# Building a helical binder against an AbiEii-family nucleotidyl transferase

## The target and its site

The target was a nucleotidyl transferase of the AbiEii/AbiGii toxin family from Bradyrhizobium, and the chain used may be only one domain of it. Proteins of this family are best known as the toxin halves of bacterial toxin-antitoxin systems.

Target sequence: MRFKSEQHFRMADRLSCQSINELNPKKRERLEAMARVFRRLAVNAYMATDADMKRREWSKFNVDTTLIGLIDPPSPWDSLEEWQAYAAELDEMPPSKLVRPLLERAEETIVRKKLGLL

The site lay almost entirely on helices. Its greasy part was formed by target residues Met11, Leu15, Leu31, Ala33, Met34, Val37, Phe38 and Leu41. Around and between these sat a strongly basic set: Arg14, Lys27, Arg30, Arg36, Arg40 and Arg100. A binder therefore had to bury hydrophobic surface while answering a good deal of positive charge.

The binder was a 73-residue helical miniprotein that met the site with its helices 2, 3 and 4.

Starting design: QSLLEYAEEQGILKPPLAKEQVELFEEMIEEQKELAKTDPKAAAKNIEEFEDAFLAFVEYAKTDEFAEFAAEN

Predicted complex (target, then binder):
């Protein structure tokens, strides 16, 4: 649902802003963890409404690796198409614990751009 | 019914991260009591948003994706 996805991103942003001002390191870590949860919720809610967006099986990414040919991400101001191409390049790499957060960030950026939030 | 009681009934509290997140929701809602003294409409809106977010979190906490997230954190 587009509306729910936007609400989840707003909650994630609110939590991130709160964490920046939090002096207690344990509470700050909890706030950041919750913000990450809401970014994933936002993407999942959007994917329920967009059949063309690729769905990934994240359990396959729980693999350690020392082999890395990481590519530089686009800037936040680069186009939706550039971010989609970046995600496609990451999909050509072997799944790993290093690739997963890059793909998750790309998904979150792609959804934000599709919603007009970025 | 408290958010912690509801979460326990939903069976999601086994990972420590899940309990921590539910407690944070309770804290955020409790903070709205002070706002309600000066802006009750904003407080009510915030509480509704936090309760909706909590329910969404509870359903996410039942998924394998969250189990992997909790194990990493």
């Amino acid at each position: 649902m587009r509306f729910k996805s936007e609400q989840h991103f707003r909650m994630a942003d609110r939590l991130s802003c709160q964490s920046i001002n939090e002096l207690n390191p344990k509470k700050r870590e909890r706030l950041e963890a919750m913000a990450r949860v809401f970014r994933r919720l936002a993407v999942n809610a959007y994917m329920a409404t967009d059949a063309d967006m690729k769905r990934r099986e994240w359990s396959k990414f729980n693999v350690d690796t020392t082999l890395i040919g990481l590519i530089d991400p686009p800037s936040p101001w680069d186009s939706l198409e550039e971010w989609q191409a970046y995600a496609a390049e990451l999909d050509e790499m072997p799944p790993s614990k290093l690739v997963r957060p890059l793909l998750e960030r790309a998904e979150e950026t792609i959804v934000r751009k599709k919603l007009g939030l970025l | 019914q408290s958010l912690l009681e509801y979460a326990e009934e939903q069976g999601i509290l086994k990972p420590p991260l899940a309990k921590e997140q539910v407690e944070l929701f309770e804290e955020m809602i409790e903070e709205q009591k002070e706002l309600a003294k000066t802006d009750p409409k904003a407080a009510a809106k915030n509480i509704e948003e936090f309760e909706d977010a909590f329910l969404a979190f509870v359903e996410y906490a039942k998924t394998d994706e969250f189990a992997e997230f909790a194990a990493e954190n």

Every structure described here was predicted, and every verdict on binding was computed from such predictions; nothing was measured.

## Helix 3 and the facing stretch of helix 2

The first variant carried p.Ala53Phe, in the middle of helix 3. Ala53 was a small residue resting against target Phe38. In silico, the variant performed about as well as the starting design, which stayed in place. Phe53 reached further, touching target Gln7, His8 and Met11 as well as Phe38. Elsewhere, though, binder Asn46 lost its hydrogen bond to target Arg14, and Glu68 lost its salt bridge with target Arg100. The added hydrophobic contact was probably offset by these polar losses.

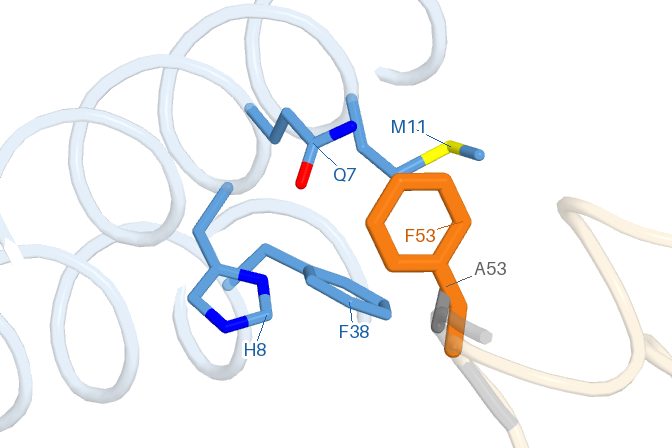
Close-up of p.Ala53Phe, with the old side chain in gray, the new one in orange and target residues Gln7, His8, Met11 and Phe38 in blue. Only one of the repeated predictions is pictured each time, with dashes for its possible hydrogen bonds; the text goes by what most predictions agree on, which may be fewer bonds.

The next variant paired p.Glu31Pro on helix 2 with p.Phe50Thr on helix 3. Glu31 came only marginally close to target Lys27, whereas Phe50 lay against target Met11 and Arg14. The pair underperformed the starting design in silico and was dropped. Its predicted complex was too uncertain for new contacts to be read. Proline tends to disrupt a helix and threonine offers far less surface than phenylalanine, so either replacement could have done the harm.

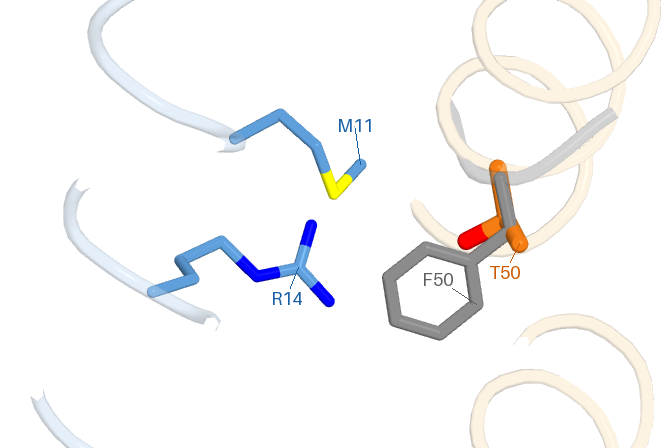
Close-up of p.Phe50Thr beside target residues Met11 and Arg14.

Two acidic residues on helix 2 were then replaced together, p.Glu27Leu and p.Glu31Met. Glu27 formed a salt bridge with target Lys27, and Glu31 sat at the margin of the same lysine. This variant also underperformed in silico, and the starting design remained the best so far. Again the model did not settle on a trustworthy arrangement. The likely cost was the loss of negative charge opposite a basic part of the target, though the two positions were not separated.

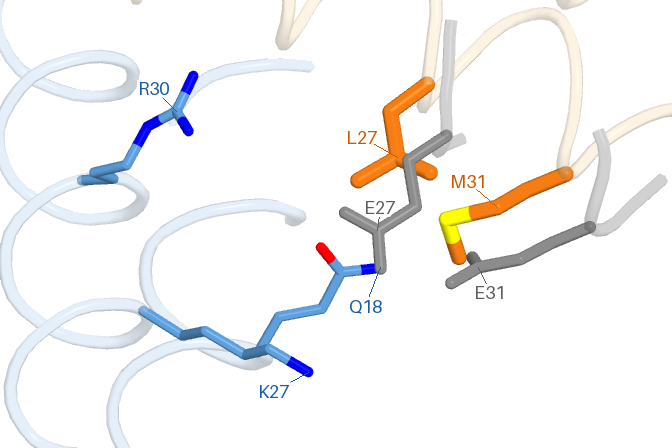
Close-up of p.Glu27Leu and p.Glu31Met near target residues Gln18, Lys27 and Arg30.

Back on helix 3, a variant combined p.Phe50Tyr with p.Glu51Leu. Phe50 packed against target Met11 and Arg14, while its neighbor Glu51 had no lasting contact with the target. The pair outperformed the starting design in silico, so both replacements were carried forward. Tyr50 kept the same two neighbors, and Leu51 remained without a steady partner. The contacts do not account for the gain, nor do they show which replacement produced it.

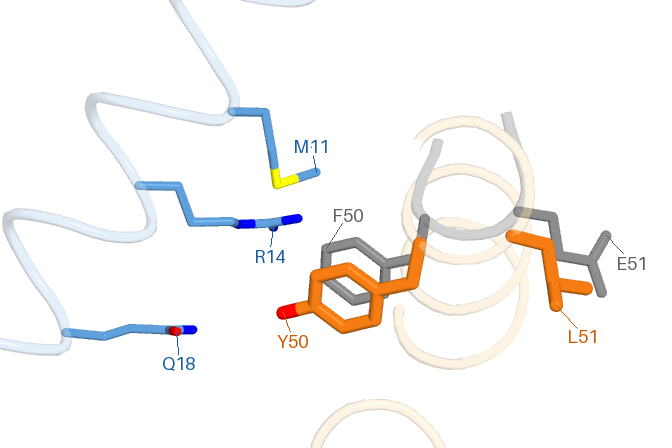
Close-up of p.Phe50Tyr and p.Glu51Leu with target residues Met11, Arg14 and Gln18.

On this new background came p.Glu49Met and p.Tyr60Phe, both on helix 3. Glu49 made a salt bridge with target Arg14, and Tyr60 packed on target Val37 and Leu41. The variant underperformed the best design so far in silico and was not kept. Met49 now packed on target Met11 and Arg14, Phe60 held both of Tyr60's contacts, and Asn46 lost its hydrogen bond to target Arg14. The weakened polar hold on that arginine is the more plausible cause, but the replacements were tested together.

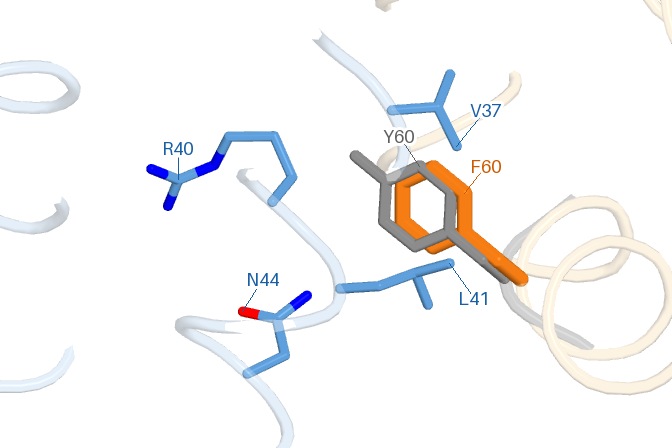
Close-up of p.Tyr60Phe with target residues Val37, Arg40, Leu41 and Asn44.

## Around Tyr60 and Glu65

Glu65, on helix 4, was changed by itself in p.Glu65Val. The glutamate formed a salt bridge with target Arg40 and a hydrogen bond to target Asn44. Valine there far underperformed the best design so far in silico, and the glutamate was retained. Val65 had no steady contact with the target, and binder Glu27 also lost a salt bridge with target Arg30. A likely reason is that a greasy side chain was poorly matched to the charged and polar residues it faced.

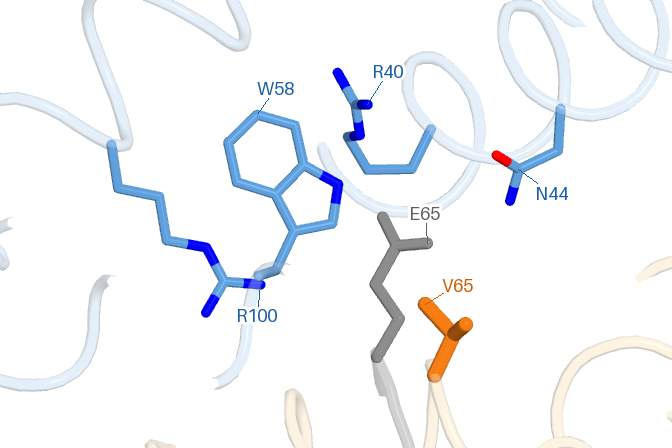
Close-up of p.Glu65Val with target residues Arg40, Asn44, Trp58 and Arg100.

Another single replacement, p.Tyr60Ser, tested the aromatic residue packed on target Val37 and Leu41. It fell far below the best design so far in silico, which was left unchanged. The complex could no longer be placed with confidence. Serine is small and polar, so it probably could not cover the hydrophobic surface that the tyrosine ring had covered.

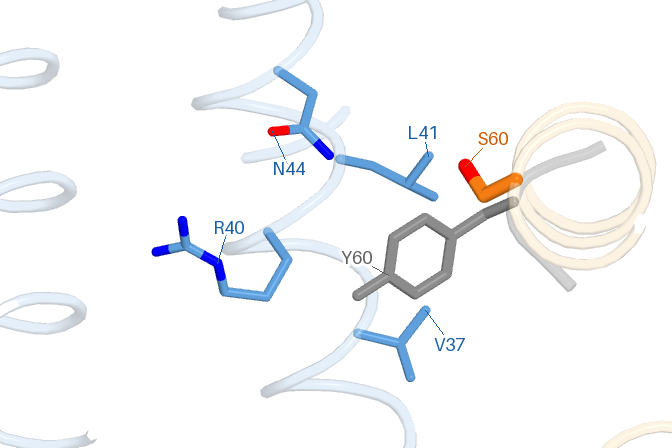
Close-up of p.Tyr60Ser, laid onto the earlier design's pose, with target residues Val37, Arg40, Leu41 and Asn44.

The following variant joined p.Ala56Pro on helix 3 to p.Glu65Leu on helix 4. Ala56 made only slight approaches to target His8 and Leu41, while Glu65 held target Arg40 and Asn44 through its salt bridge and hydrogen bond. Together they far underperformed in silico, and neither was adopted. No dependable binding arrangement was predicted. Proline within a helix and leucine in a polar setting are both plausible culprits, and this pair cannot tell them apart.

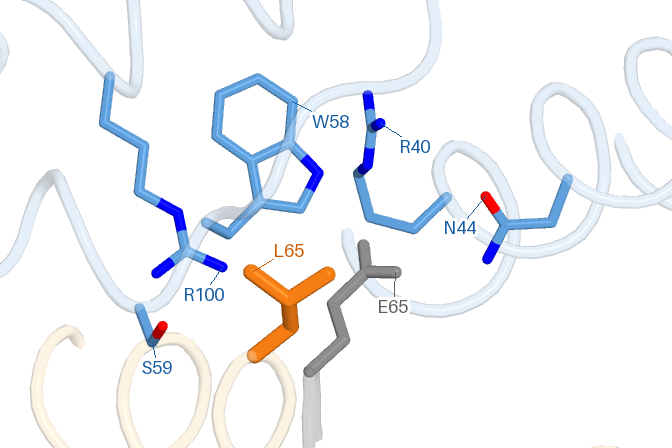
Close-up of p.Glu65Leu, laid onto the earlier design's pose, with target residues Arg40, Asn44, Trp58, Ser59 and Arg100.

## Helix 2 across the hydrophobic patch

Attention moved to helix 2 with p.Gln21Met. Gln21 was a polar residue resting on target Met34. Alone, this replacement far outperformed the best design so far in silico and became part of it. Met21 packed on target Ala33, Met34 and Val37. The gain came despite the loss of salt bridges from Glu27 to target Arg30 and from Glu31 to target Lys27, and of Phe57's contact with target Val37. A flexible hydrophobic side chain probably suited this greasy surface better than an amide.

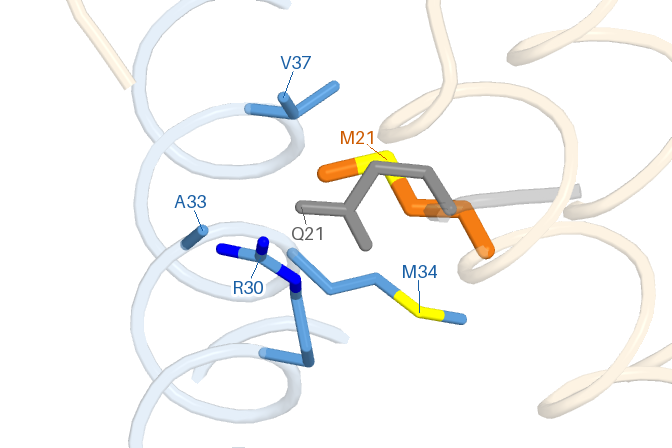
Close-up of p.Gln21Met with target residues Arg30, Ala33, Met34 and Val37.

A variant with p.Leu24Lys and p.Glu49Arg put positive charge on two helices. Leu24 packed on target Lys27, Arg30, Leu31 and Met34, and Glu49 bridged to target Arg14. In silico the variant far underperformed the best design so far, which was kept. The predicted pose shifted. Lys24 rested on target Leu15 and Met34, while Arg49 packed on target Gln7 and hydrogen-bonded to it through its own backbone. Adding positive charge to a binder facing so basic a site was probably unfavorable, though the share of each replacement is unknown.

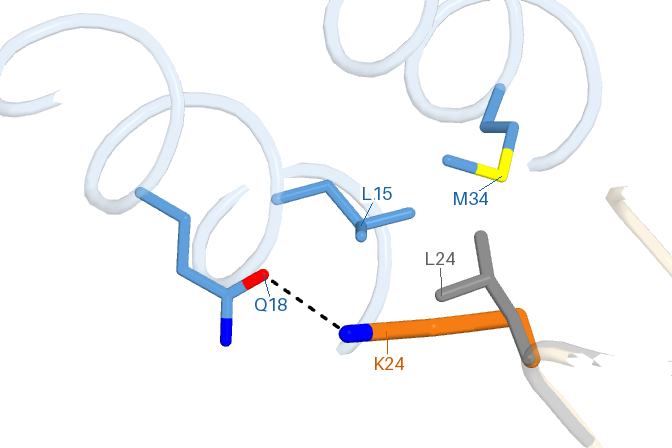
Close-up of p.Leu24Lys, with the old binder laid onto the new pose, and target residues Leu15, Gln18 and Met34.

The same leucine was then given a milder replacement, p.Leu24Met, with its contacts to target Lys27, Arg30, Leu31 and Met34 as before. Even so, the variant far underperformed in silico, and Leu24 stayed. Met24 kept all of those neighbors except target Lys27. So modest a change in contacts does not explain so large a drop.

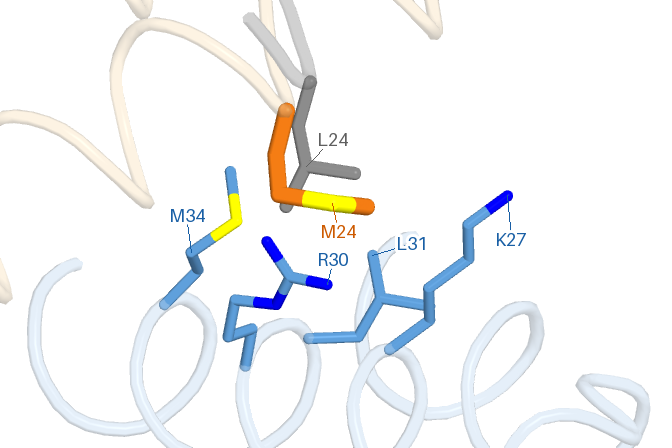
Close-up of p.Leu24Met with target residues Lys27, Arg30, Leu31 and Met34.

Next came p.Glu20Gln with p.Met28Phe, both on helix 2. Glu20 packed on target Arg30, and Met28 on target Leu15. The pair far underperformed the best design so far in silico and was set aside. Gln20 still lay on target Arg30, but Phe28 had moved to target Arg14 and the whole pose had shifted, with Leu24 leaving target Lys27 and Arg30. The bulkier ring may have forced that movement, although the pair leaves this unproven.

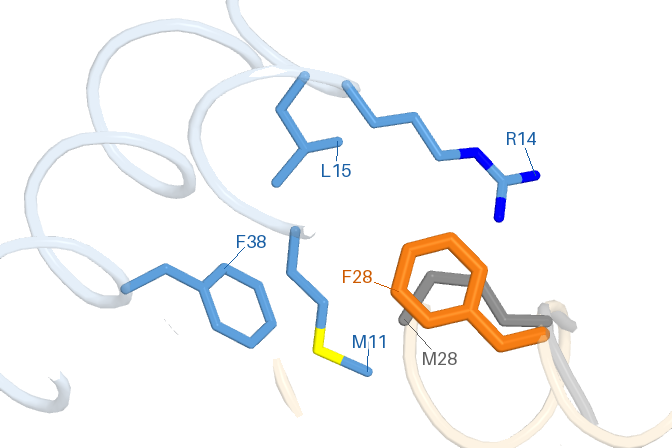
Close-up of p.Met28Phe, with the old binder laid onto the new pose, and target residues Met11, Arg14, Leu15 and Phe38.

Met28 was also changed to leucine, in a variant that combined p.Met28Leu with p.Glu65Gly. The methionine packed on target Leu15, and Glu65 hydrogen-bonded to target Asn44. This variant matched the best design so far in silico, which was therefore not replaced. Leu28 stayed only loosely near target Leu15, Gln18 and Leu31, and Gly65 had no steady contact. Meanwhile Glu31 gained a hydrogen bond to target Gln18 and a salt bridge with target Lys27, and Glu72 gained a salt bridge with target Arg100. These new polar contacts may have compensated for what was lost.

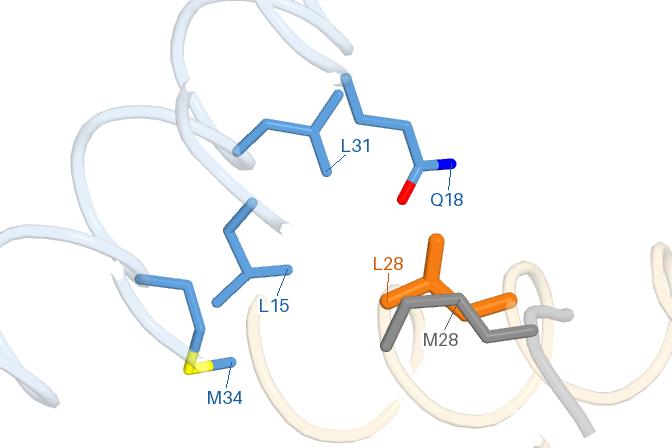
Close-up of p.Met28Leu with target residues Leu15, Gln18, Leu31 and Met34.

Position 21 was revisited in p.Met21Phe, together with p.Glu49Asp on helix 3. Met21 packed on target Ala33, Met34 and Val37, and Glu49 formed its salt bridge with target Arg14. The pair outperformed the best design so far in silico, and both replacements were carried forward. Phe21 touched the same three target residues, and Asp49 preserved the salt bridge. The contact pattern thus offers no clear reason for the gain, and the credit cannot be divided.

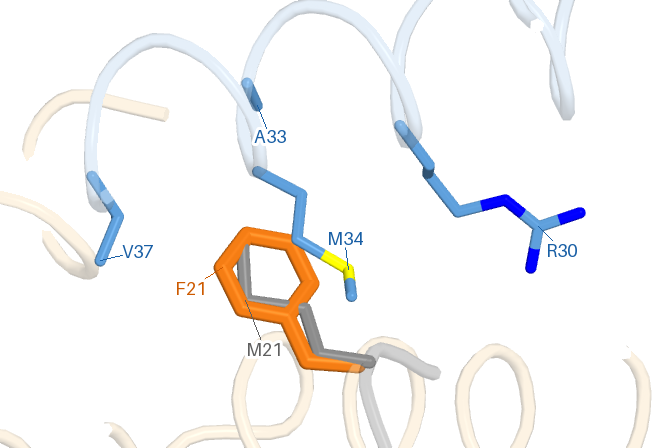
Close-up of p.Met21Phe with target residues Arg30, Ala33, Met34 and Val37.

## Tyr60 again, and the edges at Glu20 and Glu72

On this background, p.Tyr60Phe was tried alone. Tyr60 still packed on target Val37 and Leu41. The variant performed on a par with the best design so far in silico, and the tyrosine was kept. Phe60 made the same two contacts, which suggests that the aromatic ring mattered here more than the hydroxyl.

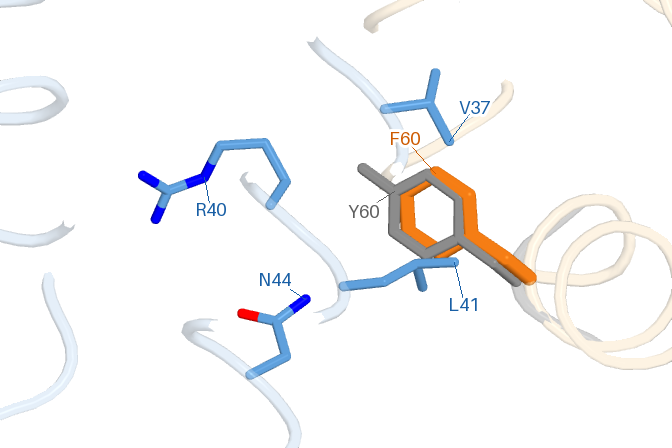
Close-up of p.Tyr60Phe with target residues Val37, Arg40, Leu41 and Asn44.

A further variant took p.Glu20Lys on helix 2 and p.Glu72Thr on helix 4. Glu20 packed on target Arg30 and formed a salt bridge with it, and Glu72 hydrogen-bonded to target Asn62. In silico the result was again about level, so the best design so far stood. Lys20 still packed on target Arg30 but brought like charge close to it, and Thr72 had no steady contact. Both losses were apparently tolerated, for reasons the contacts do not reveal.

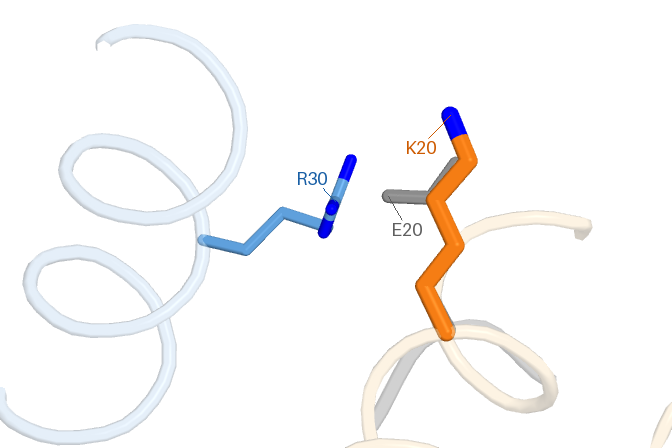
Close-up of p.Glu20Lys with target residue Arg30.

## The complete design

The overall best was the design with Phe21, Asp49, Tyr50 and Leu51, which far outperformed the starting design in silico. Its complex was predicted with confidence. Phe21, Leu24 and Phe25 covered the hydrophobic patch, Asp49 paired with target Arg14, and Tyr50 added a hydrogen bond to target Gln18.

Final design: QSLLEYAEEQGILKPPLAKEFVELFEEMIEEQKELAKTDPKAAAKNIEDYLDAFLAFVEYAKTDEFAEFAAEN

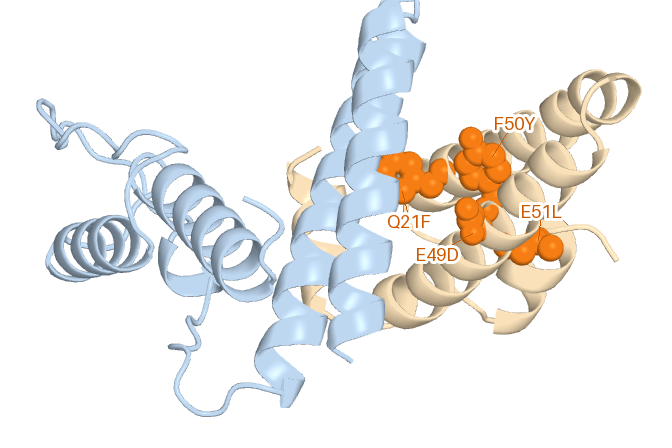
The whole final complex, with the target in pale blue, the binder in pale orange and the side chains that differ from the start as orange spheres.

## What this target wants from a binder

The predictions favor a hydrophobic helix 2 facing target Ala33, Met34 and Val37. Position 21 should be greasy: methionine was far better than glutamine, and phenylalanine did better still alongside Asp49. Position 24 favors leucine specifically, since even methionine was costly. Position 28 accepted leucine in a pair, while phenylalanine there is suspect.

On helix 3, position 60 calls for an aromatic ring over target Val37 and Leu41; tyrosine and phenylalanine served equally, and serine did not. An acid at position 49 suits target Arg14, although every test there was paired. Tyrosine is a reasonable choice at position 50, with the same reservation. Position 53 accepted either alanine or phenylalanine.

Near target Arg40 and Asn44, position 65 is best kept as glutamate. Valine was harmful, and leucine fared badly beside a proline, yet glycine was tolerated with Leu28, so avoiding a greasy side chain may matter more than keeping every polar contact. Acids at positions 27 and 31 also suit the basic surface, but they were only replaced together. Glu20 and Glu72 looked more dispensable.

Above all, the predictions advise against polar or charged side chains over the greasy patch, and against hydrophobic ones opposite the arginines. Proline within the binding helices is a further risk, though it was never tested alone.